Student: What surface of the target, a glutathione transferase, does this minibinder cover?

Target: MKLYGSTTSPFVRRIRIVLASIDHEFLNLQIFSGADRELLASRNPTLKVPCLEDGSEIIFDSRIIYNYLADKYQYEPLTWEAENQLTLIDAANDSFVQLLLLKRSDFDIAQEKLYFNLQSERIEGVLTSLSNQINRGLFSGWNYPEICLYSLVDWVLFRELHDMQDYPELLWFYEKHQNKIEVTATDPRT

Starting binder: MDRNDLLERYRQLAAEGKIPTKEARKMAMAIILAGIRMLEEGKSDEEVEEYLREALRALAEKLAQ

Predicted starting complex, target first:
């Protein structure tokens, strides 16, 4: 199996952690230009990572890749509750990506604009919801929802995208998992 | 005493204005997370409370300087 990705993508990190004990080749691509972008485009027209190649199969979007791997290796199916958890995590992660890309495109995302305000409102609502779930004893294992939540939180800290001090439950969750071998091996800082 | 009790203590410090700066919040969070680690390692509620009292008192003294 080949995983097309980036060492700094939280969506790629989810799959790298899932694959930590499975034989694969990881291709760290420069996805914005050059031969790496052309290679990615030849496999995935969305121009996004992660993208998984397994023999003749090309699977893209981290959520679909996980479902493919779960079927291949006979993991327990995600419950509807877990699917909703992933939907919350993805909504916040996507809103952060939108704001980051706008900032990198020279927009002042601190301005009061409908689109910027919507992204920020979604982020706050979702982080609050996830914090409340931790308080109720959810996210208590190390399954795919926890892997996705960790990858989001660490990426937000790494990119300095949000003041996470308002979310002590998420910081406790982050500290709880930060020393796992598969986590340290995929740290975007290294 | 459990994890949620200690996280609520952090929220109370913030709500009372006792950790007003980004640096103060980081220091308080590190103290609270250390207390939670002590609970998870099987320390008694008394041991954790003594640690928290000492560490939070030292933080308050530092912030008053």

Tutor: Two binder helices cover a mostly helical patch, with nonpolar Pro168, Leu171 and Trp172 bordered by Ile134, Asn135, Gln165 and several acidic residues. Numbers above 65 always belong to the target. All structures and binding effects here are computed, and would take experiments to confirm.

Student: Round one is R3W. In the binder's first helix, Arg3 rests against target Trp172 and hydrogen-bonds to the Ile134 backbone. What happens?

Tutor: The change is computed to be unfavorable. Tryptophan touches both residues but loses the hydrogen bond, and binder Asn4 loses its own to Asn135. Those losses probably contribute. The start remains the working design.

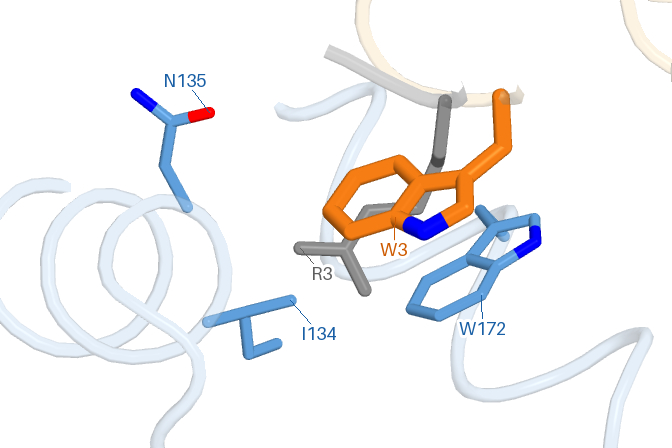
R3W beside target Ile134, Asn135 and Trp172, with the old side chain gray, the new one orange and target residues blue. Here and below, any dashes link polar atoms that lie close in one sampled model; the text follows the consensus of the predictions, so the two can differ.

Student: And N4Q? Asn4 touches target Asn135 and bonds to its backbone.

Tutor: It is predicted to be harmless, with no gain, and is not kept. The longer amide makes the same contacts.

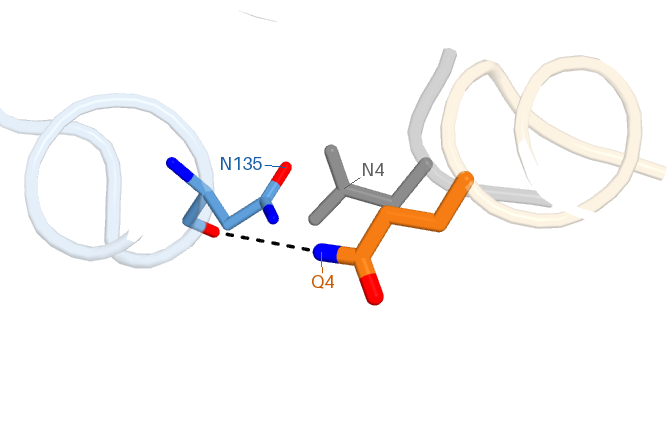
N4Q beside target Asn135.

Student: Next is R11F+M29I+R37N. Arg11 touches target Pro168 and forms a salt bridge with Glu169. On the second helix, Met29 meets Pro168 and Leu171, while Arg37 pairs with Glu175.

Tutor: This greatly underperforms in silico, with no reliable placement on the target. Removing both salt bridges is a plausible cause, though the branched isoleucine could also matter.

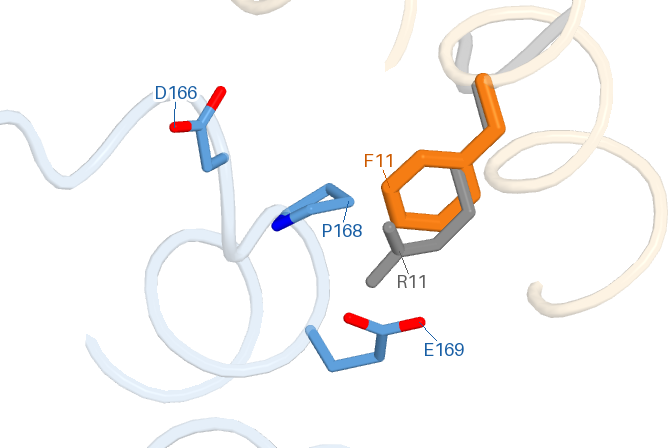
R11F laid onto the earlier pose, near target Asp166, Pro168 and Glu169.

Student: What about N4H+Y10K+K26H? Asn4 bonds to target Asn135, Tyr10 touches Pro168 and bonds to the Gln165 backbone, and Lys26 leans on Gln165.

Tutor: The set is predicted to be very damaging. No convincing complex emerges, perhaps partly because lysine cannot replace tyrosine's ring and hydroxyl.

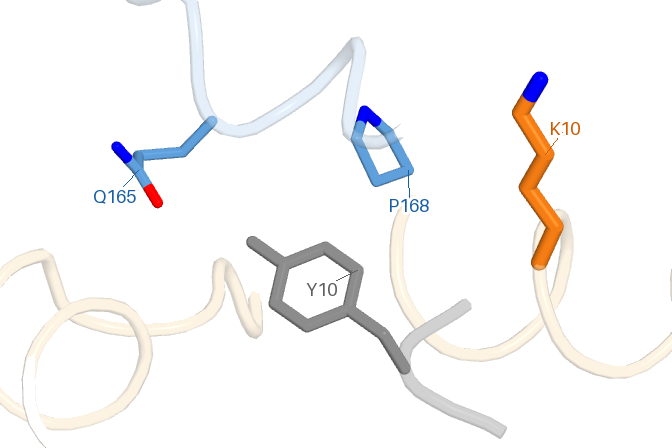
Y10K laid onto the earlier pose, near target Gln165 and Pro168.

Student: How does A14K fare? Ala14, in the first helix, has no lasting target contact.

Tutor: It is predicted to be helpful and enters the working design. Lys14 reaches target Asp166, and that added salt bridge likely explains the gain.

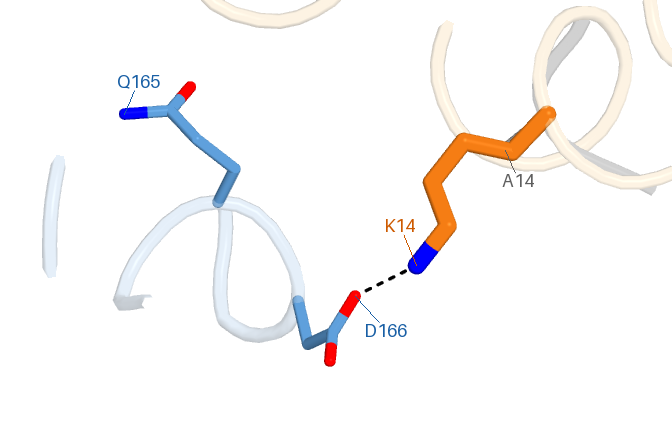
A14K beside target Gln165 and Asp166.

Student: What of N4Q in this background, where Asn4 bonds to both backbone and side chain of target Asn135?

Tutor: It is predicted to be tolerated, without benefit, so Asn4 stays. Glutamine retains only the backbone bond, suggesting the other contacts matter little.

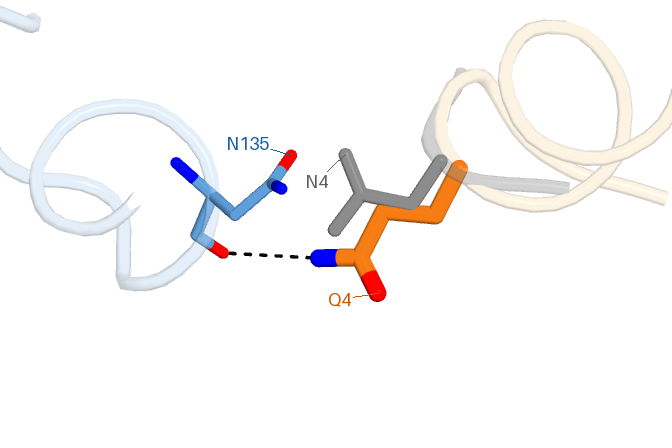
N4Q next to target Asn135.

Student: And N4Q+L7F+E8A? Along the first helix, Asn4 meets target Asn135, Leu7 lies against Pro168 and Glu169, and Glu8 has no regular partner.

Tutor: Together they strongly outperform the working design in silico, and all carry forward. Phe7 keeps leucine's contacts and adds Trp172, Gln4 holds the backbone bond, and Ala8 stays unengaged. Binder Tyr10 and Glu40 gain packing against Gln165 and Trp172, respectively. Since N4Q alone is neutral, aromatic packing seems the likeliest reason, but removing Glu8's charge near an acidic surface may help too.

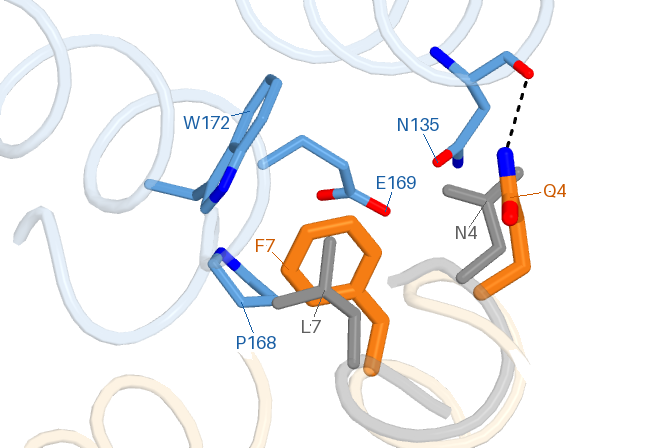
L7F+N4Q among target Asn135, Pro168, Glu169 and Trp172.

Student: Then comes F7W+K26F+E40L. Phe7 spans target Pro168, Glu169 and Trp172, Lys26 touches Gln165, and second-helix Glu40 hydrogen-bonds to Trp172.

Tutor: This is computed to be highly unfavorable, leaving the binder's position uncertain. Tryptophan may be too bulky, and leucine cannot make Glu40's hydrogen bond.

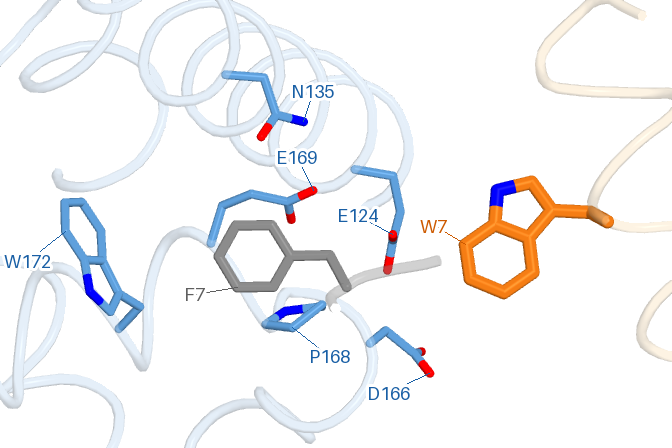
F7W laid onto the earlier pose, near target residues including Pro168, Glu169 and Trp172.

Student: What about Q4D+I32F+L33R? Gln4 bonds to target Asn135. In the second helix, Ile32 has no stable contact, while Leu33 sits against Leu171, Trp172 and Glu175.

Tutor: The combination is predicted to be very harmful, and yields no dependable complex. One suspect is arginine's charge on a largely nonpolar spot.

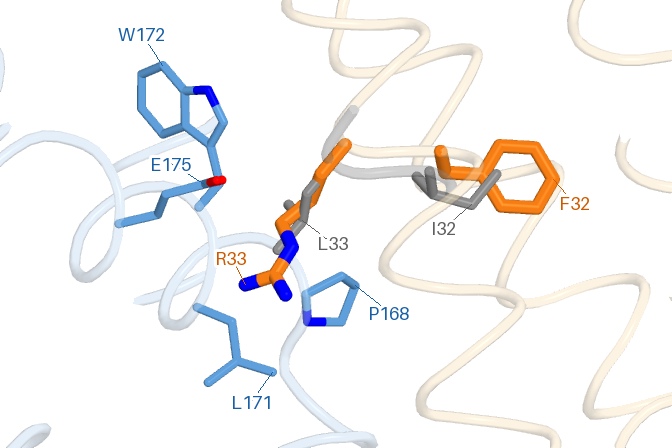
L33R+I32F near target Pro168, Leu171, Trp172 and Glu175.

Student: And K14F, where Lys14 pairs with target Asp166?

Tutor: It underperforms in silico. Phenylalanine finds no lasting contact, which supports the idea that the salt bridge is what counts here.

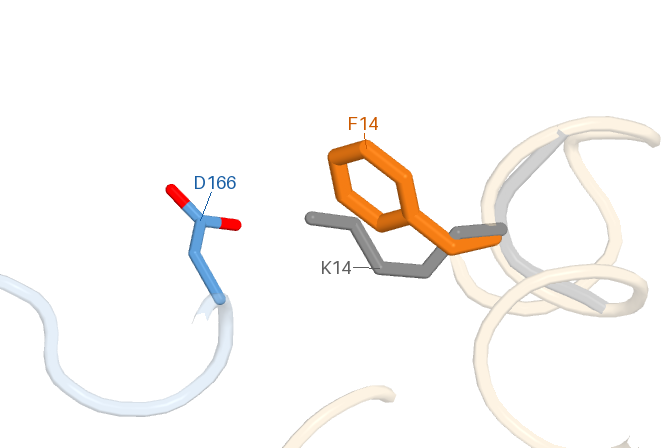
K14F beside target Asp166.

Student: Next is R3D+F7L+M29T. Arg3 and Phe7 both touch target Trp172, and Met29 lies across Gln165, Pro168 and Leu171.

Tutor: These changes are computed to be strongly unfavorable. With no trustworthy pose, the cause is unclear, but smaller side chains at 7 and 29 could leave the central patch poorly covered.

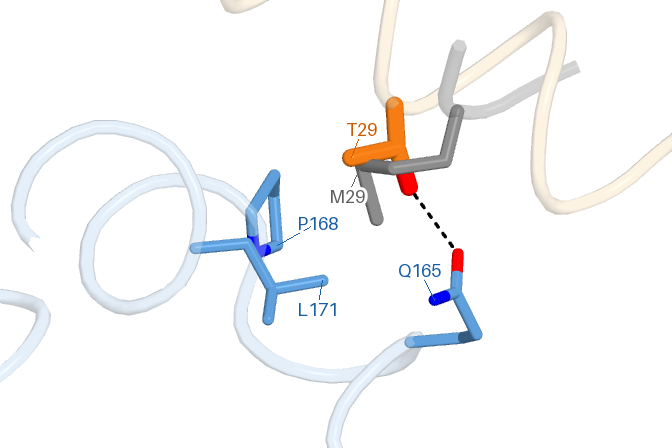
M29T near target Gln165, Pro168 and Leu171.

Student: How about Q4D+A8E+K14D? Gln4 bonds to target Asn135, Ala8 has no partner, and Lys14 pairs with Asp166.

Tutor: It underperforms badly in silico. The binder shifts: Asp4 pairs with target Lys176, Asp14 bonds to Asn135, Glu8 remains unengaged, and Phe7 leaves Pro168. Added negative charge is probably repelled by the acidic site.

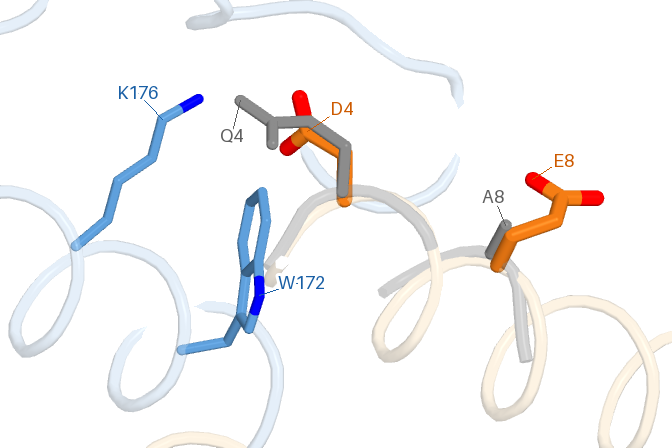
Q4D+A8E near target Trp172 and Lys176, with the old binder laid onto the new pose.

Student: What does L33V do, given Leu33's contacts with target Leu171, Trp172 and Glu175?

Tutor: It is predicted to be severely damaging. Valine loses Leu171, and binder Tyr10, Lys26 and Met29 stop packing against Gln165. Leucine's extra reach apparently helps seat the whole interface.

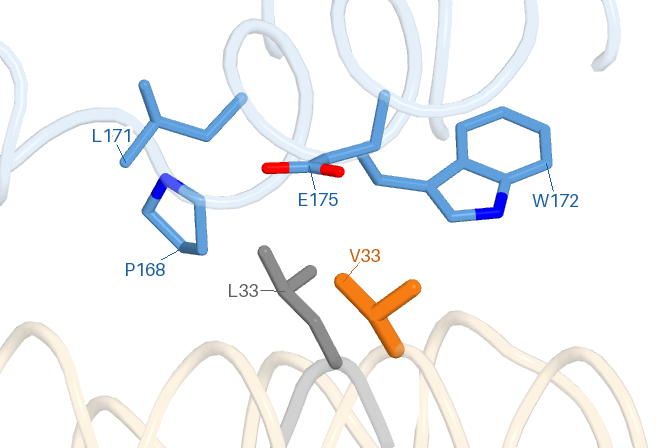
L33V near target Pro168, Leu171, Trp172 and Glu175.

Student: And R3L+F7Y+L33K? Arg3, Phe7 and Leu33 all meet target Trp172.

Tutor: That is predicted to be very harmful, with no clear binding arrangement. Burying lysine's charge or tyrosine's hydroxyl could be costly.

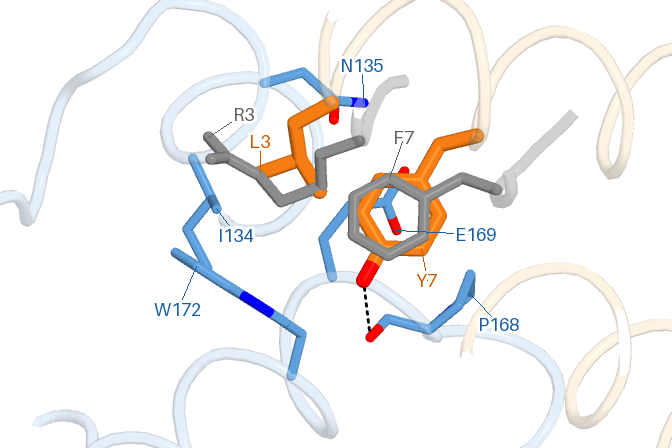
F7Y+R3L near target Ile134, Asn135, Pro168, Glu169 and Trp172.

Student: Then R11N+K14D+I36Y? Arg11 and Lys14 pair with target Glu169 and Asp166, and second-helix Ile36 touches Trp172.

Tutor: In silico it underperforms by a wide margin. Its placement is unresolved, plausibly because both charge pairs are removed, though tyrosine might also crowd Trp172.

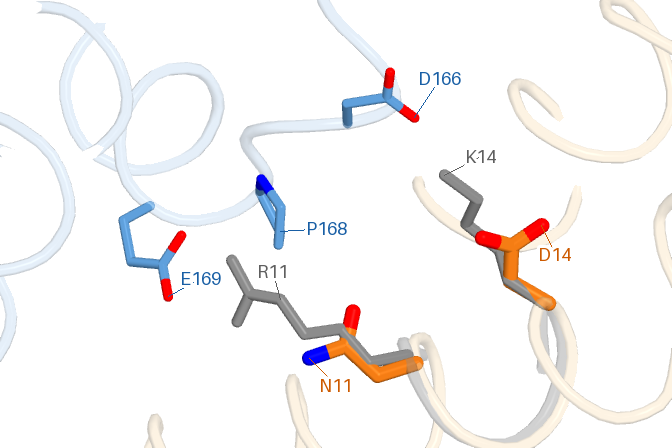
R11N+K14D laid onto the earlier pose, near target Asp166, Pro168 and Glu169.

Student: What of R3K+Y10D+L33M? Arg3 and Leu33 contact target Trp172, while Tyr10 engages Gln165 and Pro168.

Tutor: The trio is computed to be very unfavorable and gives no credible pose. Aspartate at 10, the least conservative change, is a reasonable suspect, but nothing isolates it.

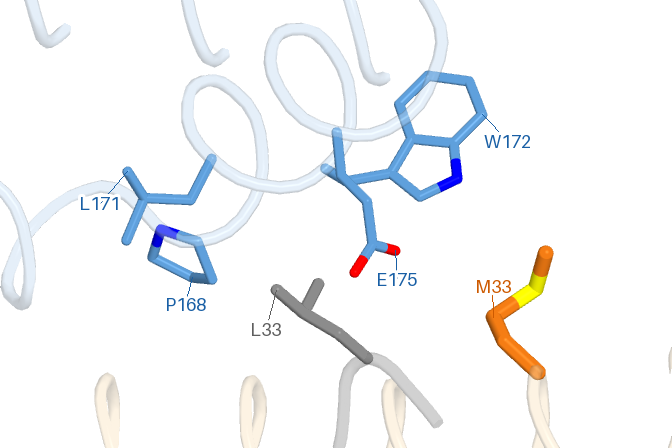
L33M laid onto the earlier pose, near target Pro168, Leu171, Trp172 and Glu175.

Student: And Q12R+K22L+I36V? Gln12 in the first helix and Lys22 in the second lack steady contacts, and Ile36 rests on target Trp172.

Tutor: The set is predicted to be advantageous and is kept. Arg12 stays unengaged, Leu22 only grazes Asp163 and Gln165, Val36 just brushes Trp172, and binder Tyr10 loses Pro168. These contacts do not explain the gain.

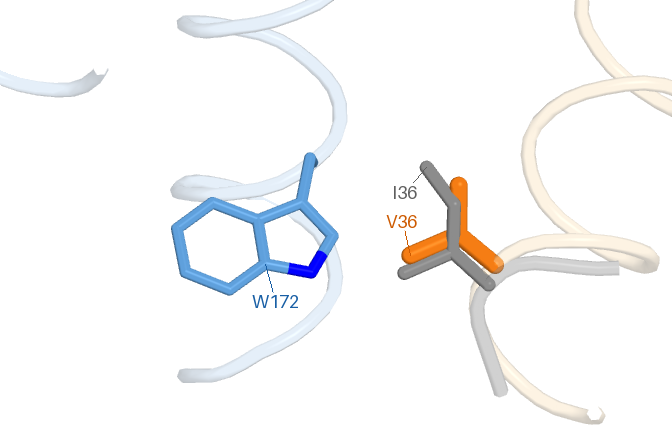
I36V beside target Trp172.

Student: Which design is best overall?

Tutor: The one carrying N4Q+L7F+E8A+Q12R+A14K+K22L+I36V, which far outperforms the start in silico and has a confidently predicted interface: MDRQDLFARYRRLKAEGKIPTLEARKMAMAIILAGVRMLEEGKSDEEVEEYLREALRALAEKLAQ

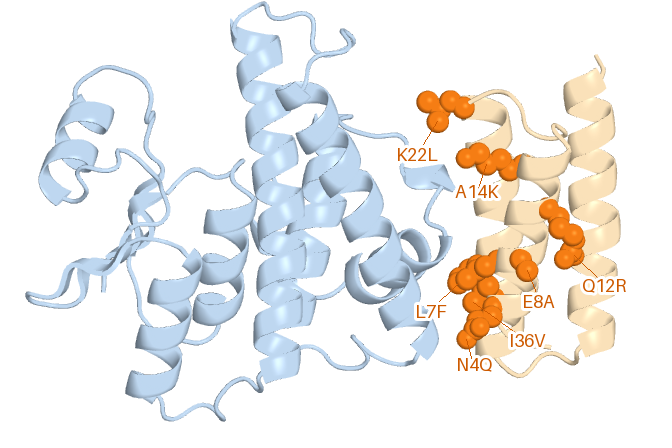
The final complex, with the target pale blue, the binder pale orange and side chains that differ from the start as orange spheres.

Student: So what does this target want from a binder?

Tutor: The predictions favor a fitted nonpolar center, with binder Phe7, Met29 and Leu33 covering target Pro168, Leu171 and Trp172. Around it they favor positive side chains: Arg11 for target Glu169, Lys14 for Asp166, Arg25 for Asp163 and Arg37 for Glu175. Binder Arg3, Tyr10 and an amide at 4 hydrogen-bond to the target's backbone, and Glu40 bonds to Trp172.

Single changes argue most directly against shortening Leu33 or putting tryptophan at 3 or phenylalanine at 14. Less certainly, combined changes argue against a charge at 33, losing Tyr10's ring, or adding acidic residues that face this already acidic surface.